# Antibody substitutions against a HigA-family antidote protein

The target is an addiction module antidote protein of the HigA family from Thermodesulfobacteriota, possibly a single domain of it. The site was a mostly helical surface with acidic and hydrophobic patches, and the binder was an antibody Fv. All structures and binding effects described here were computed, and none is an experimental finding.

Target sequence: MSKLKPITPGEILLEEFLKPMGLSQYRLAKEVGVPAQRISEIVAGKRSITADTDLRLCKFFGLSNGYWLRAQAAHDTEVAERKMGRVLTKIKPWTTVMAQQSAENDALDQRAS

Starting design: VH: EVQLQQSGPELVKPGASVKMSCKASGYTFTSYTMHWVKQKPGQGLEWIGYIYPGSDILKYNEKFKGKATLTSDKSSSTAYMELSSLTSEDSAVYYCARYRNDIYWGQGTLVTVSA VL: DIVMTQSPATLSVTPGDRVSLSCRASQSVYNSLHWYRQKSHESPRLLIKYISELASGIPSRFSGSGSGSDFTLSINSVEPEDVGVYYCQNSLLLIWTFGSGTKLEIK

Predicted complex (target, then binder):
């Protein structure tokens, strides 16, 4: 079965802040001084959070700066991990690279003897 | 069904730390906030803070900043709270609760701080 | 911080009575108001969410009403199993505050 999608910053904004407060996206945009389309695109998941937007939202809601950027980072990282499984398994950690290089050097030394 | 299974009772000495767990099942762990609440014996409910599991999205009640540390592990669907520098004022039952839709509570973890 | 004030502190009633419990917020909490019952040695159980919505499995004798900053939990025919402490809770902006509770006793 498919996993549920990771939560987006827009979903957090809509479901945990706007709806419980009865606050419209239009009114929020007005209060934080941005075009209404910016808020609606963020809520729809079509627009990334910038530092400018994060600071405006954090000031309005009384949150620690970076709140929305951290939500975005968590979402984007999980989405990327789900897509990049094969790519990531091919990347060797540095310690693995070093261990393989030592084994190759040992094998070459055995052959020279 | 949604279940929150908390770790067992802790008897600890003043000045020590304790870390308790809340294992979630029956829902998508990373899609709901996990809240923590303190209740001293015979007293009311006091909110500690929340975490969105698997992320660094946190909020603490100011009273508990420096006292409580919230973390999570999405691979095991488990939320954690660590209490540091324990005093007798920290003796309480601590609940985890999943917020949104119906709000579900764990059974509580009793912490007793005694010399 | 939003302060939630509950009254009365204690209420002694006879089975079958209709009771009303009051919760007042120090400022508007909009729709973010919930009610719980806590029985001895148990975790809180959600009764009413978002002012007036019954939680899953809660009998229809429980109802909630109010708006803004003044809220009421009603039990239209109290049963012996309703003994416990009732808490109102604000969850506005994901910051939780609880009332001090109303203890319901059966004579």
């Amino acid at each position: 079965m498919s996993k549920l999608k990771p939560i987006t910053p827009g979903e957090i904004l809509l479901e945990e802040f706007l709806k419980p407060m009865g606050l419209s996206q239009y009114r929020l945009a007005k209060e934080v001084g941005v075009p209404a389309q910016r808020i609606s695109e963020i809520v729809a998941g079509k627009r990334s959070i910038t530092a400018d937007t994060d600071l405006r939202l954090c000031k309005f809601f009384g949150l620690s700066n970076g709140y929305w950027l951290r939500a975005q980072a968590a979402h984007d990282t999980e989405v990327a991990e789900r897509k990049m499984g094969r790519v990531l398994t091919k990347i060797k950690p540095w310690t693995t690279v070093m261990a393989q290089q030592s084994a190759e050097n040992d094998a070459l030394d055995q052959r020279a003897s | 069904e949604v279940q929150l299974q908390q770790s067992g009772p802790e008897l600890v000495k003043p000045g020590a730390s304790v870390k308790m767990s809340c294992k979630a099942s029956g829902y998508t762990f990373t899609s709901y906030t996990m809240h923590w609440v303190k209740q001293k014996p015979g007293q009311g409910l006091e909110w500690i803070g929340y975490i969105y599991p698997g992320s660094d999205i946190l909020k603490y009640n100011e009273k508990f900043k420096g006292k409580a540390t919230l973390t999570s592990d999405k691979s095991s669907s488990t939320a954690y709270m660590e209490l540091s520098s324990l005093t007798s004022e920290d003796s309480a039952v601590y609940y985890c609760a999943r917020y949104r839709n119906d709000i579900y509570w764990g059974q509580g973890t009793l912490v007793t701080v005694s010399a | 911080d939003i302060v939630m004030t509950q009254s009365p502190a204690t209420l002694s009633v006879t089975p079958g009575d209709r009771v009303s419990l009051s919760c007042r917020a120090s400022q508007s909490v909009y729709n973010s108001l919930h009610w719980y019952r806590q029985k001895s040695h148990e975790s809180p159980r959600l009764l009413i969410k978002y002012i007036s919505e019954l939680a899953s499995g809660i009998p229809s004798r429980f109802s909630g009403s109010g708006s803004g900053s003044d809220f009421t939990l009603s039990i239209n025919s109290v049963e012996p199993e309703d003994v416990g402490v009732y808490y109102c809770q604000n969850s506005l902006l994901l910051i939780w505050t609880f009332g001090s509770g109303t203890k319901l006793e059966i004579k």

Numbering is sequential along each chain. Antibody residues are marked heavy or light; unmarked residues belong to the target.

In the starting design, the first current lead, light L93 and light L94 lay against F17, and light Y30 against M21. Heavy R100 formed a salt bridge with E16, heavy Y50 hydrogen-bonded to Y67, and heavy I57 rested on Y67, R70 and A71.

## 1. Heavy Y99S and light L94G

This variant was predicted to bind worse than the starting design. Heavy Y99 in CDR-H3 had only grazed E16, whereas light L94 in CDR-L3 had rested against E16 and F17. The variant could not be placed reliably on the target. Glycine leaves nothing to cover F17, a plausible but unisolated cause.

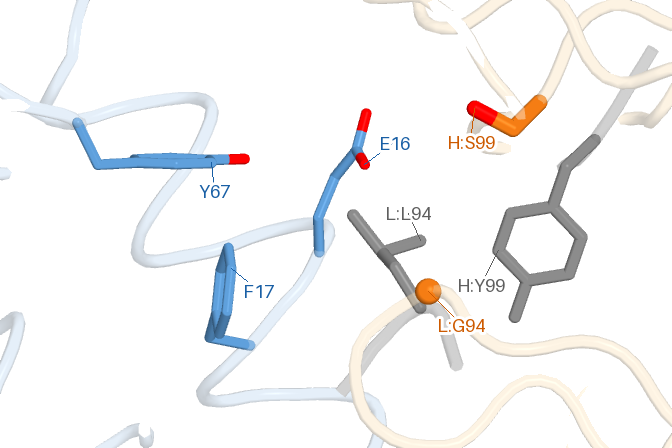
Light L94G and heavy Y99S near E16, F17 and Y67, with old side chains gray, new ones orange and target residues blue. Each close-up shows one of several predicted models, with close polar atoms joined by dashes; the text goes by what most predictions agree on, which may be fewer bonds.

## 2. Light L92Y and light L94G

These CDR-L3 substitutions scored below the current lead. Light L92 had made marginal contact with M21, and no dependable binding mode emerged with tyrosine there. The added ring evidently did not compensate for removing the leucine beside E16 and F17, and may have been a burden itself.

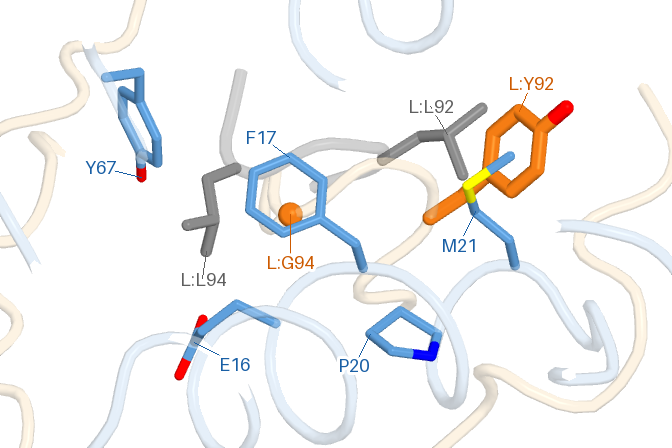
Light L94G and light L92Y with E16, F17, P20, M21 and Y67.

## 3. Heavy K59E and light L93D

The pair was predicted to be harmful. Heavy K59 in CDR-H2 had merely brushed G62, while light L93 in CDR-L3 had covered F17 and F61. The new complex was poorly defined. Burying aspartate against aromatic rings is costly, although the heavy-chain charge reversal may also have contributed.

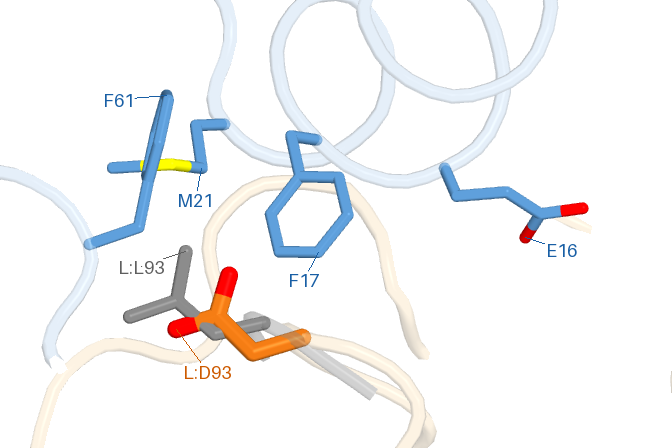
Light L93D beside E16, F17, M21 and F61.

## 4. Heavy Y50L and heavy Y99R

This variant was expected to be a weaker binder. Leucine cannot make the hydrogen bond that heavy Y50 in CDR-H2 had formed with Y67. Arginine at heavy 99 might in principle pair with nearby E16, but the model settled on no arrangement that could show this.

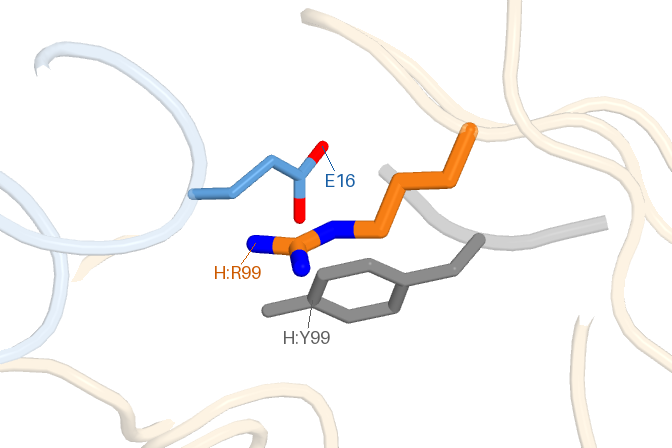
Heavy Y99R next to E16.

## 5. Light L33F and light L93G

Together, these substitutions scored below the current lead. Light L33 in CDR-L1 had no persistent target contact, while glycine at light 93 removed the side chain facing F17 and F61. The variant's position was uncertain, and lost hydrophobic contact was the more direct explanation.

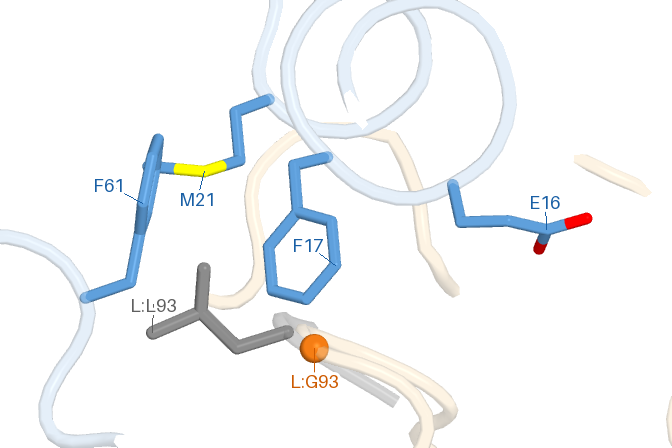
Light L93G with E16, F17, M21 and F61.

## 6. Heavy D56G and light L93G

The variant was predicted to bind far worse, and no credible complex was obtained. Heavy D56 in CDR-H2 had sat at the edge of contact with R70. Removing its charge along with the leucine on F17 and F61 may have weakened separate parts of the interface, and the glycines could have loosened both loops.

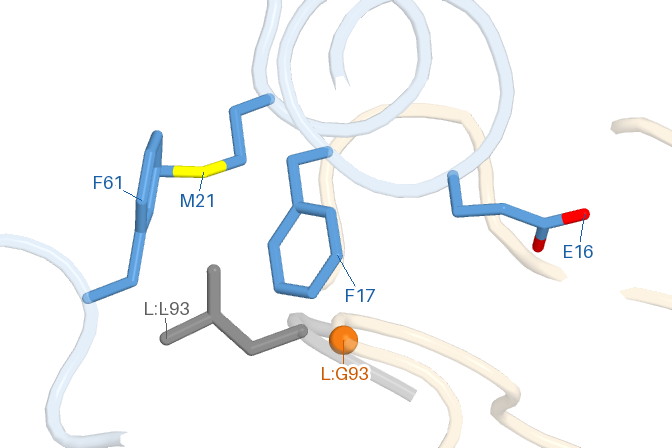
The light L93G site, facing E16, F17, M21 and F61.

## 7. Light Y30T and light L33F

This CDR-L1 pair was predicted to be helpful and became the current lead. Threonine at light 30 kept the contact that tyrosine had made with M21, and phenylalanine at light 33 still had no lasting target contact. The antibody shifted on the target. A smaller side chain or altered loop packing may have let it sit better, but the contacts alone did not explain the gain.

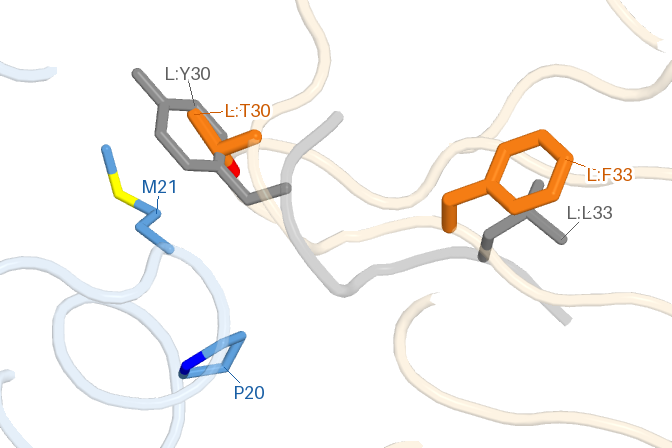
Light Y30T and light L33F near P20 and M21.

## 8. Heavy Y32Q and light L94A

The variant scored below the new lead. Neither tyrosine nor glutamine at heavy 32 in CDR-H1 engaged the target consistently. Alanine at light 94 gave up the leucine's contacts with E16 and F17, and the salt bridge between heavy R100 and E16 also disappeared. These losses probably accounted for the decline in this setting.

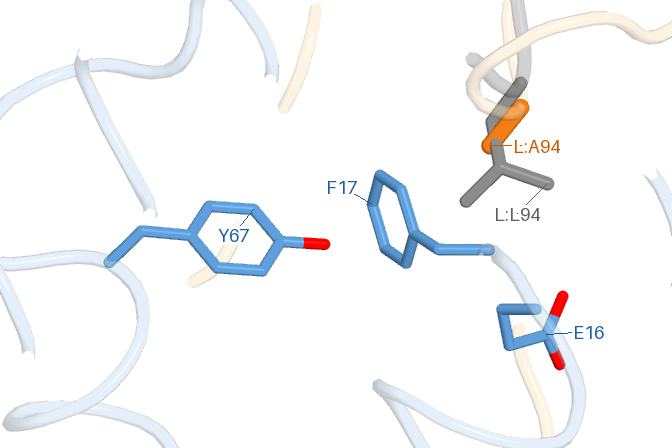
Light L94A with E16, F17 and Y67.

## 9. Heavy Y52W, heavy R100Q, light S32V and light L93Q

This combination was expected to be a much weaker binder. Heavy Y52 in CDR-H2, which lay on I12, was enlarged, and heavy R100 in CDR-H3 lost the charge that paired with E16. Valine could not replace the hydroxyl of light S32 in CDR-L1, which had hydrogen-bonded to the P20 backbone. Glutamine at light 93 brought a polar group to F17, M21 and F61. With no reliable structure, the effects could not be separated.

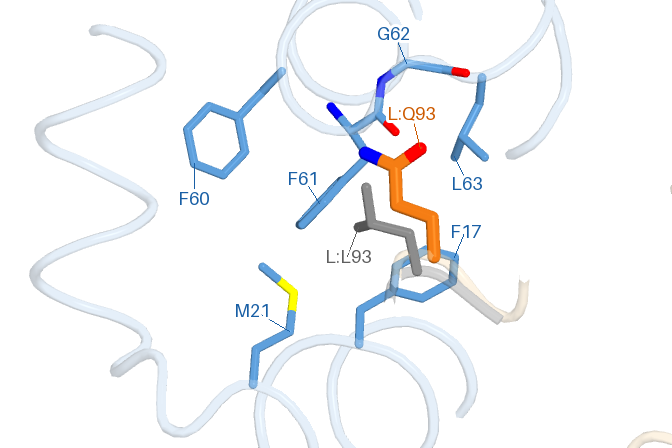
Light L93Q, overlaid on the earlier design's pose, with F17, M21, F60 and F61.

## 10. Heavy Y32N, heavy Y52F, light T30V and light S32V

These substitutions were predicted to be very harmful, and the binding mode was unresolved. Heavy Y32 had not engaged the target steadily, but heavy Y52 had contacted I12, light T30 had contacted M21, and light S32 had bonded to the P20 backbone. Each lost a hydroxyl, suggesting that a less polar surface was not automatically a better fit.

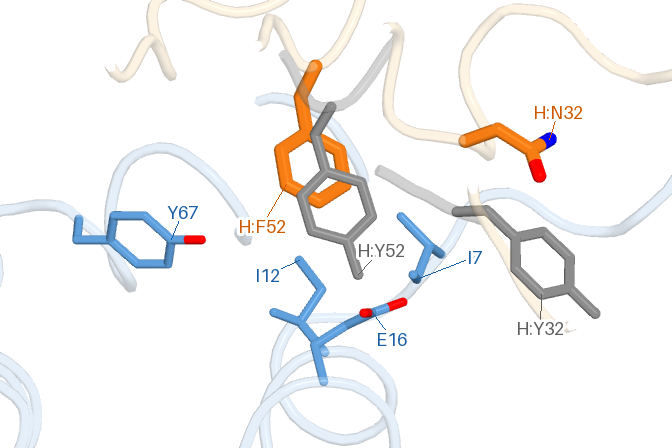
Heavy Y52F and heavy Y32N with I7, I12, E16 and Y67.

## 11. Heavy S55Y and light L93G

The variant scored far below the current lead. Heavy S55 in CDR-H2 had lightly touched A74, where tyrosine may have been too bulky. Glycine at light 93 again removed the leucine from F17, M21 and F61. No trustworthy placement was found to distinguish these explanations.

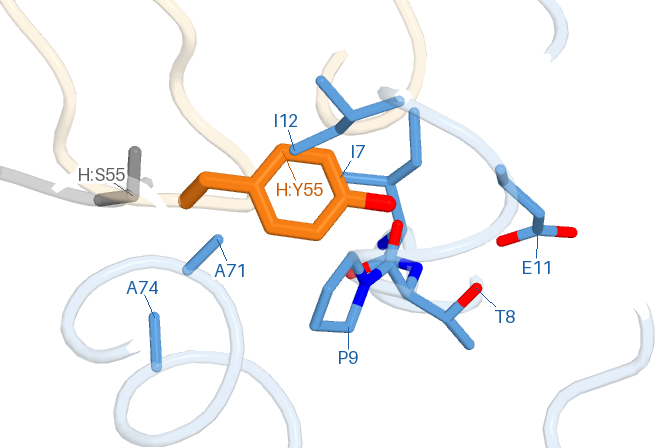
Heavy S55Y, overlaid on the earlier design's pose, with I7, I12, A71 and A74.

## 12. Heavy S31G and heavy R100K

This pair was predicted to bind worse. Heavy S31 in CDR-H1 had skimmed K5 and I7, and glycine kept only faint contact with I7. Lysine at heavy 100 retained the positive charge but lost the salt bridge and close contact with E16. Arginine's reach and broad guanidinium group probably suited this glutamate better.

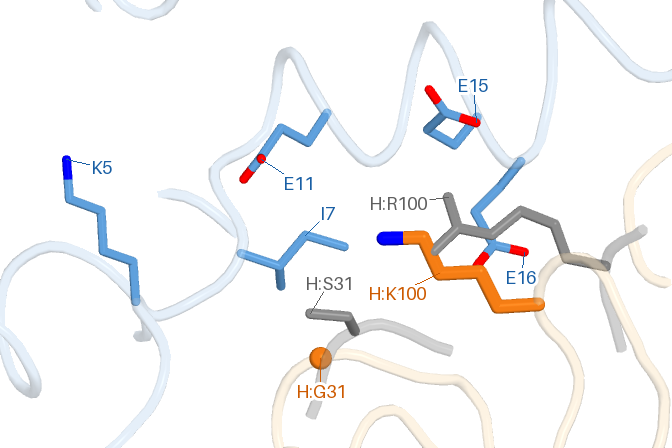
Heavy R100K and heavy S31G with K5, I7, E11, E15 and E16.

## 13. Heavy F29Y, heavy Y32R, heavy Y99H and light S91Y

The variant was expected to be a stronger binder and became the current lead. Arginine turned the previously disengaged heavy 32 into a salt-bridge partner for E11. Histidine at heavy 99 hydrogen-bonded to E16, which tyrosine had only grazed. Tyrosine at light 91 in CDR-L3 reached P20, where serine had made no stable contact. Heavy 29 in CDR-H1 remained disengaged.

The antibody shifted, and heavy R100 also paired with E11. Heavy T28 gained a hydrogen bond to the L4 backbone, and heavy T30 met E78. Better complementarity to the acidic patch was a likely contributor, though no substitution could be credited alone.

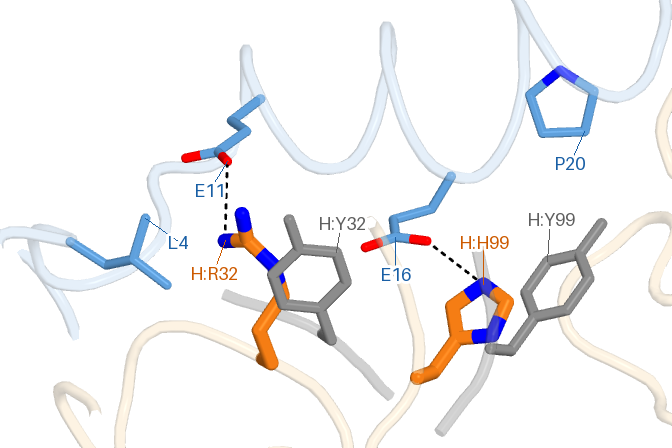
Heavy Y32R and heavy Y99H with L4, E11, E16 and P20.

## 14. Light S32I and light L94Y

This variant was predicted to bind much worse than the new lead. Light S32 had sat against P20, and light L94 against E16 and F17. Both replacements were larger and may have crowded these contacts, but the complex was too uncertain to show a clash.

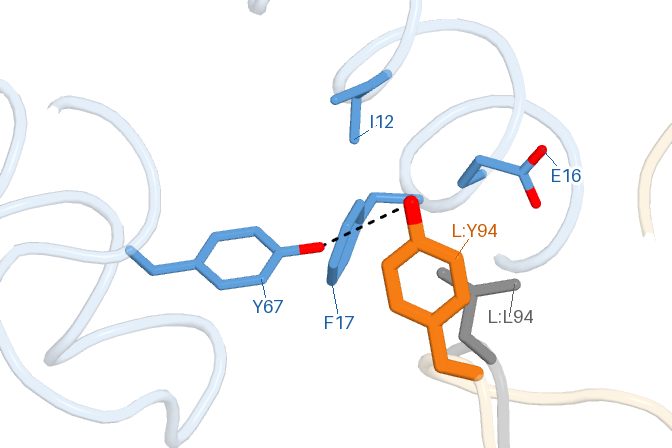
Light L94Y with I12, E16, F17 and Y67.

## 15. Heavy S55V and light L93G

The pair scored below the current lead. Valine at heavy 55 made fuller contact with A74, and glycine at light 93 exchanged contacts with F17 and M21 for a backbone hydrogen bond to E16. Framework residue heavy K74 paired with E78, and light T30 reached P20. However, heavy T30 lost its hydrogen bond to E78, light Y91 left P20, and light L94 left F17. The gains apparently did not offset uncovering the hydrophobic patch.

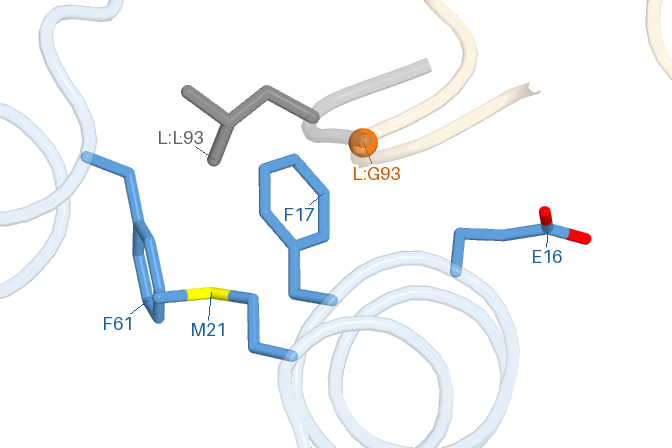
Light L93G alongside E16, F17, M21 and F61.

## 16. Heavy R32Y and light L93G

These substitutions were predicted to be strongly harmful, and the variant had no well-supported position. Restoring tyrosine at heavy 32 removed the charge that paired with E11, while glycine removed the leucine on F17 and M21. The larger drop than in variant 15 was consistent with a useful role for the arginine.

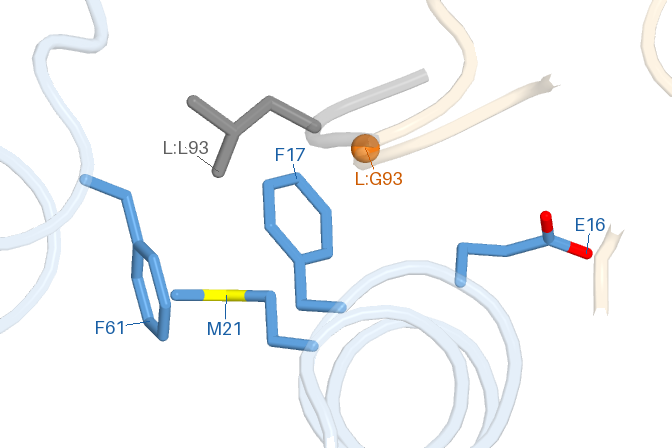
Light L93G shown with E16, F17, M21 and F61.

## 17. Heavy I57V and light L94A

The variant was predicted to bind better and became the current lead. Valine at heavy 57 in CDR-H2 kept the contacts with Y67, R70 and A71. Alanine at light 94 released E16 but, unlike in variant 8, still touched F17. Light Y91 gained a hydrogen bond to E16 as heavy H99 lost one, light T30 met P20 as light L92 left it, and heavy R100 lay closer against E11. The smaller side chains may have allowed a snugger fit, with alanine's suitability depending on its surroundings.

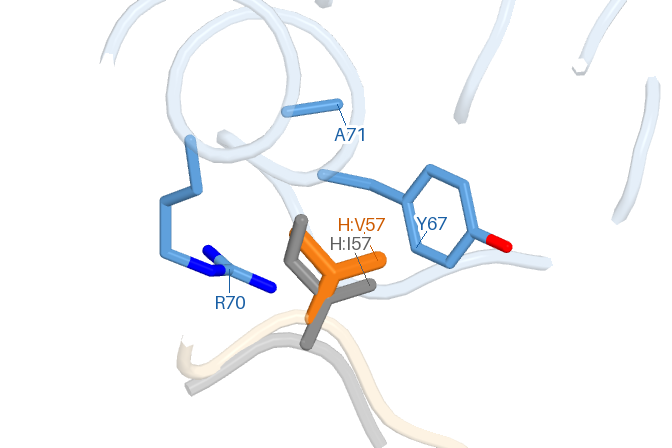
Heavy I57V against Y67, R70 and A71.

## What the predictions favored

Variant 17 was the best design and scored far above the start, with moderate confidence in its modelled interface. It carried heavy F29Y, Y32R, I57V and Y99H, and light Y30T, L33F, S91Y and L94A.

Final design: VH: EVQLQQSGPELVKPGASVKMSCKASGYTYTSRTMHWVKQKPGQGLEWIGYIYPGSDVLKYNEKFKGKATLTSDKSSSTAYMELSSLTSEDSAVYYCARHRNDIYWGQGTLVTVSA VL: DIVMTQSPATLSVTPGDRVSLSCRASQSVTNSFHWYRQKSHESPRLLIKYISELASGIPSRFSGSGSGSDFTLSINSVEPEDVGVYYCQNYLLAIWTFGSGTKLEIK

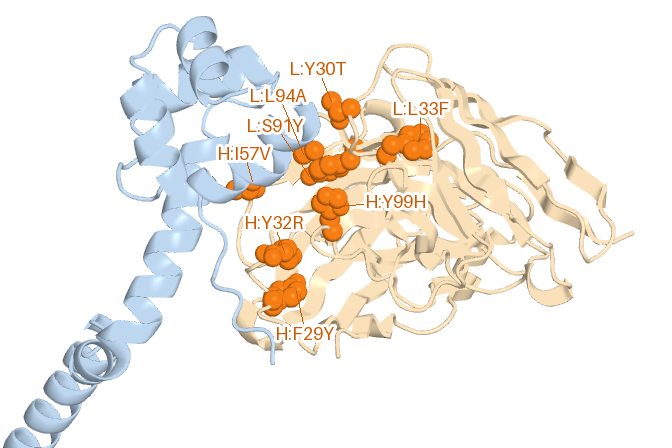
The final complex, with the target pale blue, the binder pale orange and side chains that differ from the start as orange spheres.

At the acidic patch, the predictions favored arginines: heavy R32 paired with E11, and heavy R100 with E11 and E16. On the hydrophobic patch, they favored leucine at light 93 against F17 and M21, supported by light L92 and light A94. Small polar residues at light 30 and 32 suited P20, while light Y91 both covered P20 and hydrogen-bonded to E16.

The favored design also kept heavy Y50 bonded to Y67, heavy Y52 against I7 and I12, and a compact hydrophobic residue at heavy 57. Heavy D56 and heavy K74 paired with R70 and E81, respectively, and heavy T28 and T30 bonded to the backbone at L4 and I7.

Because substitutions were always combined, the cautions are inferences. The predictions disfavored glycine or polar residues at light 93, glycine or tyrosine at light 94, larger hydrophobic residues at light 32, and replacement of either arginine facing the acidic patch.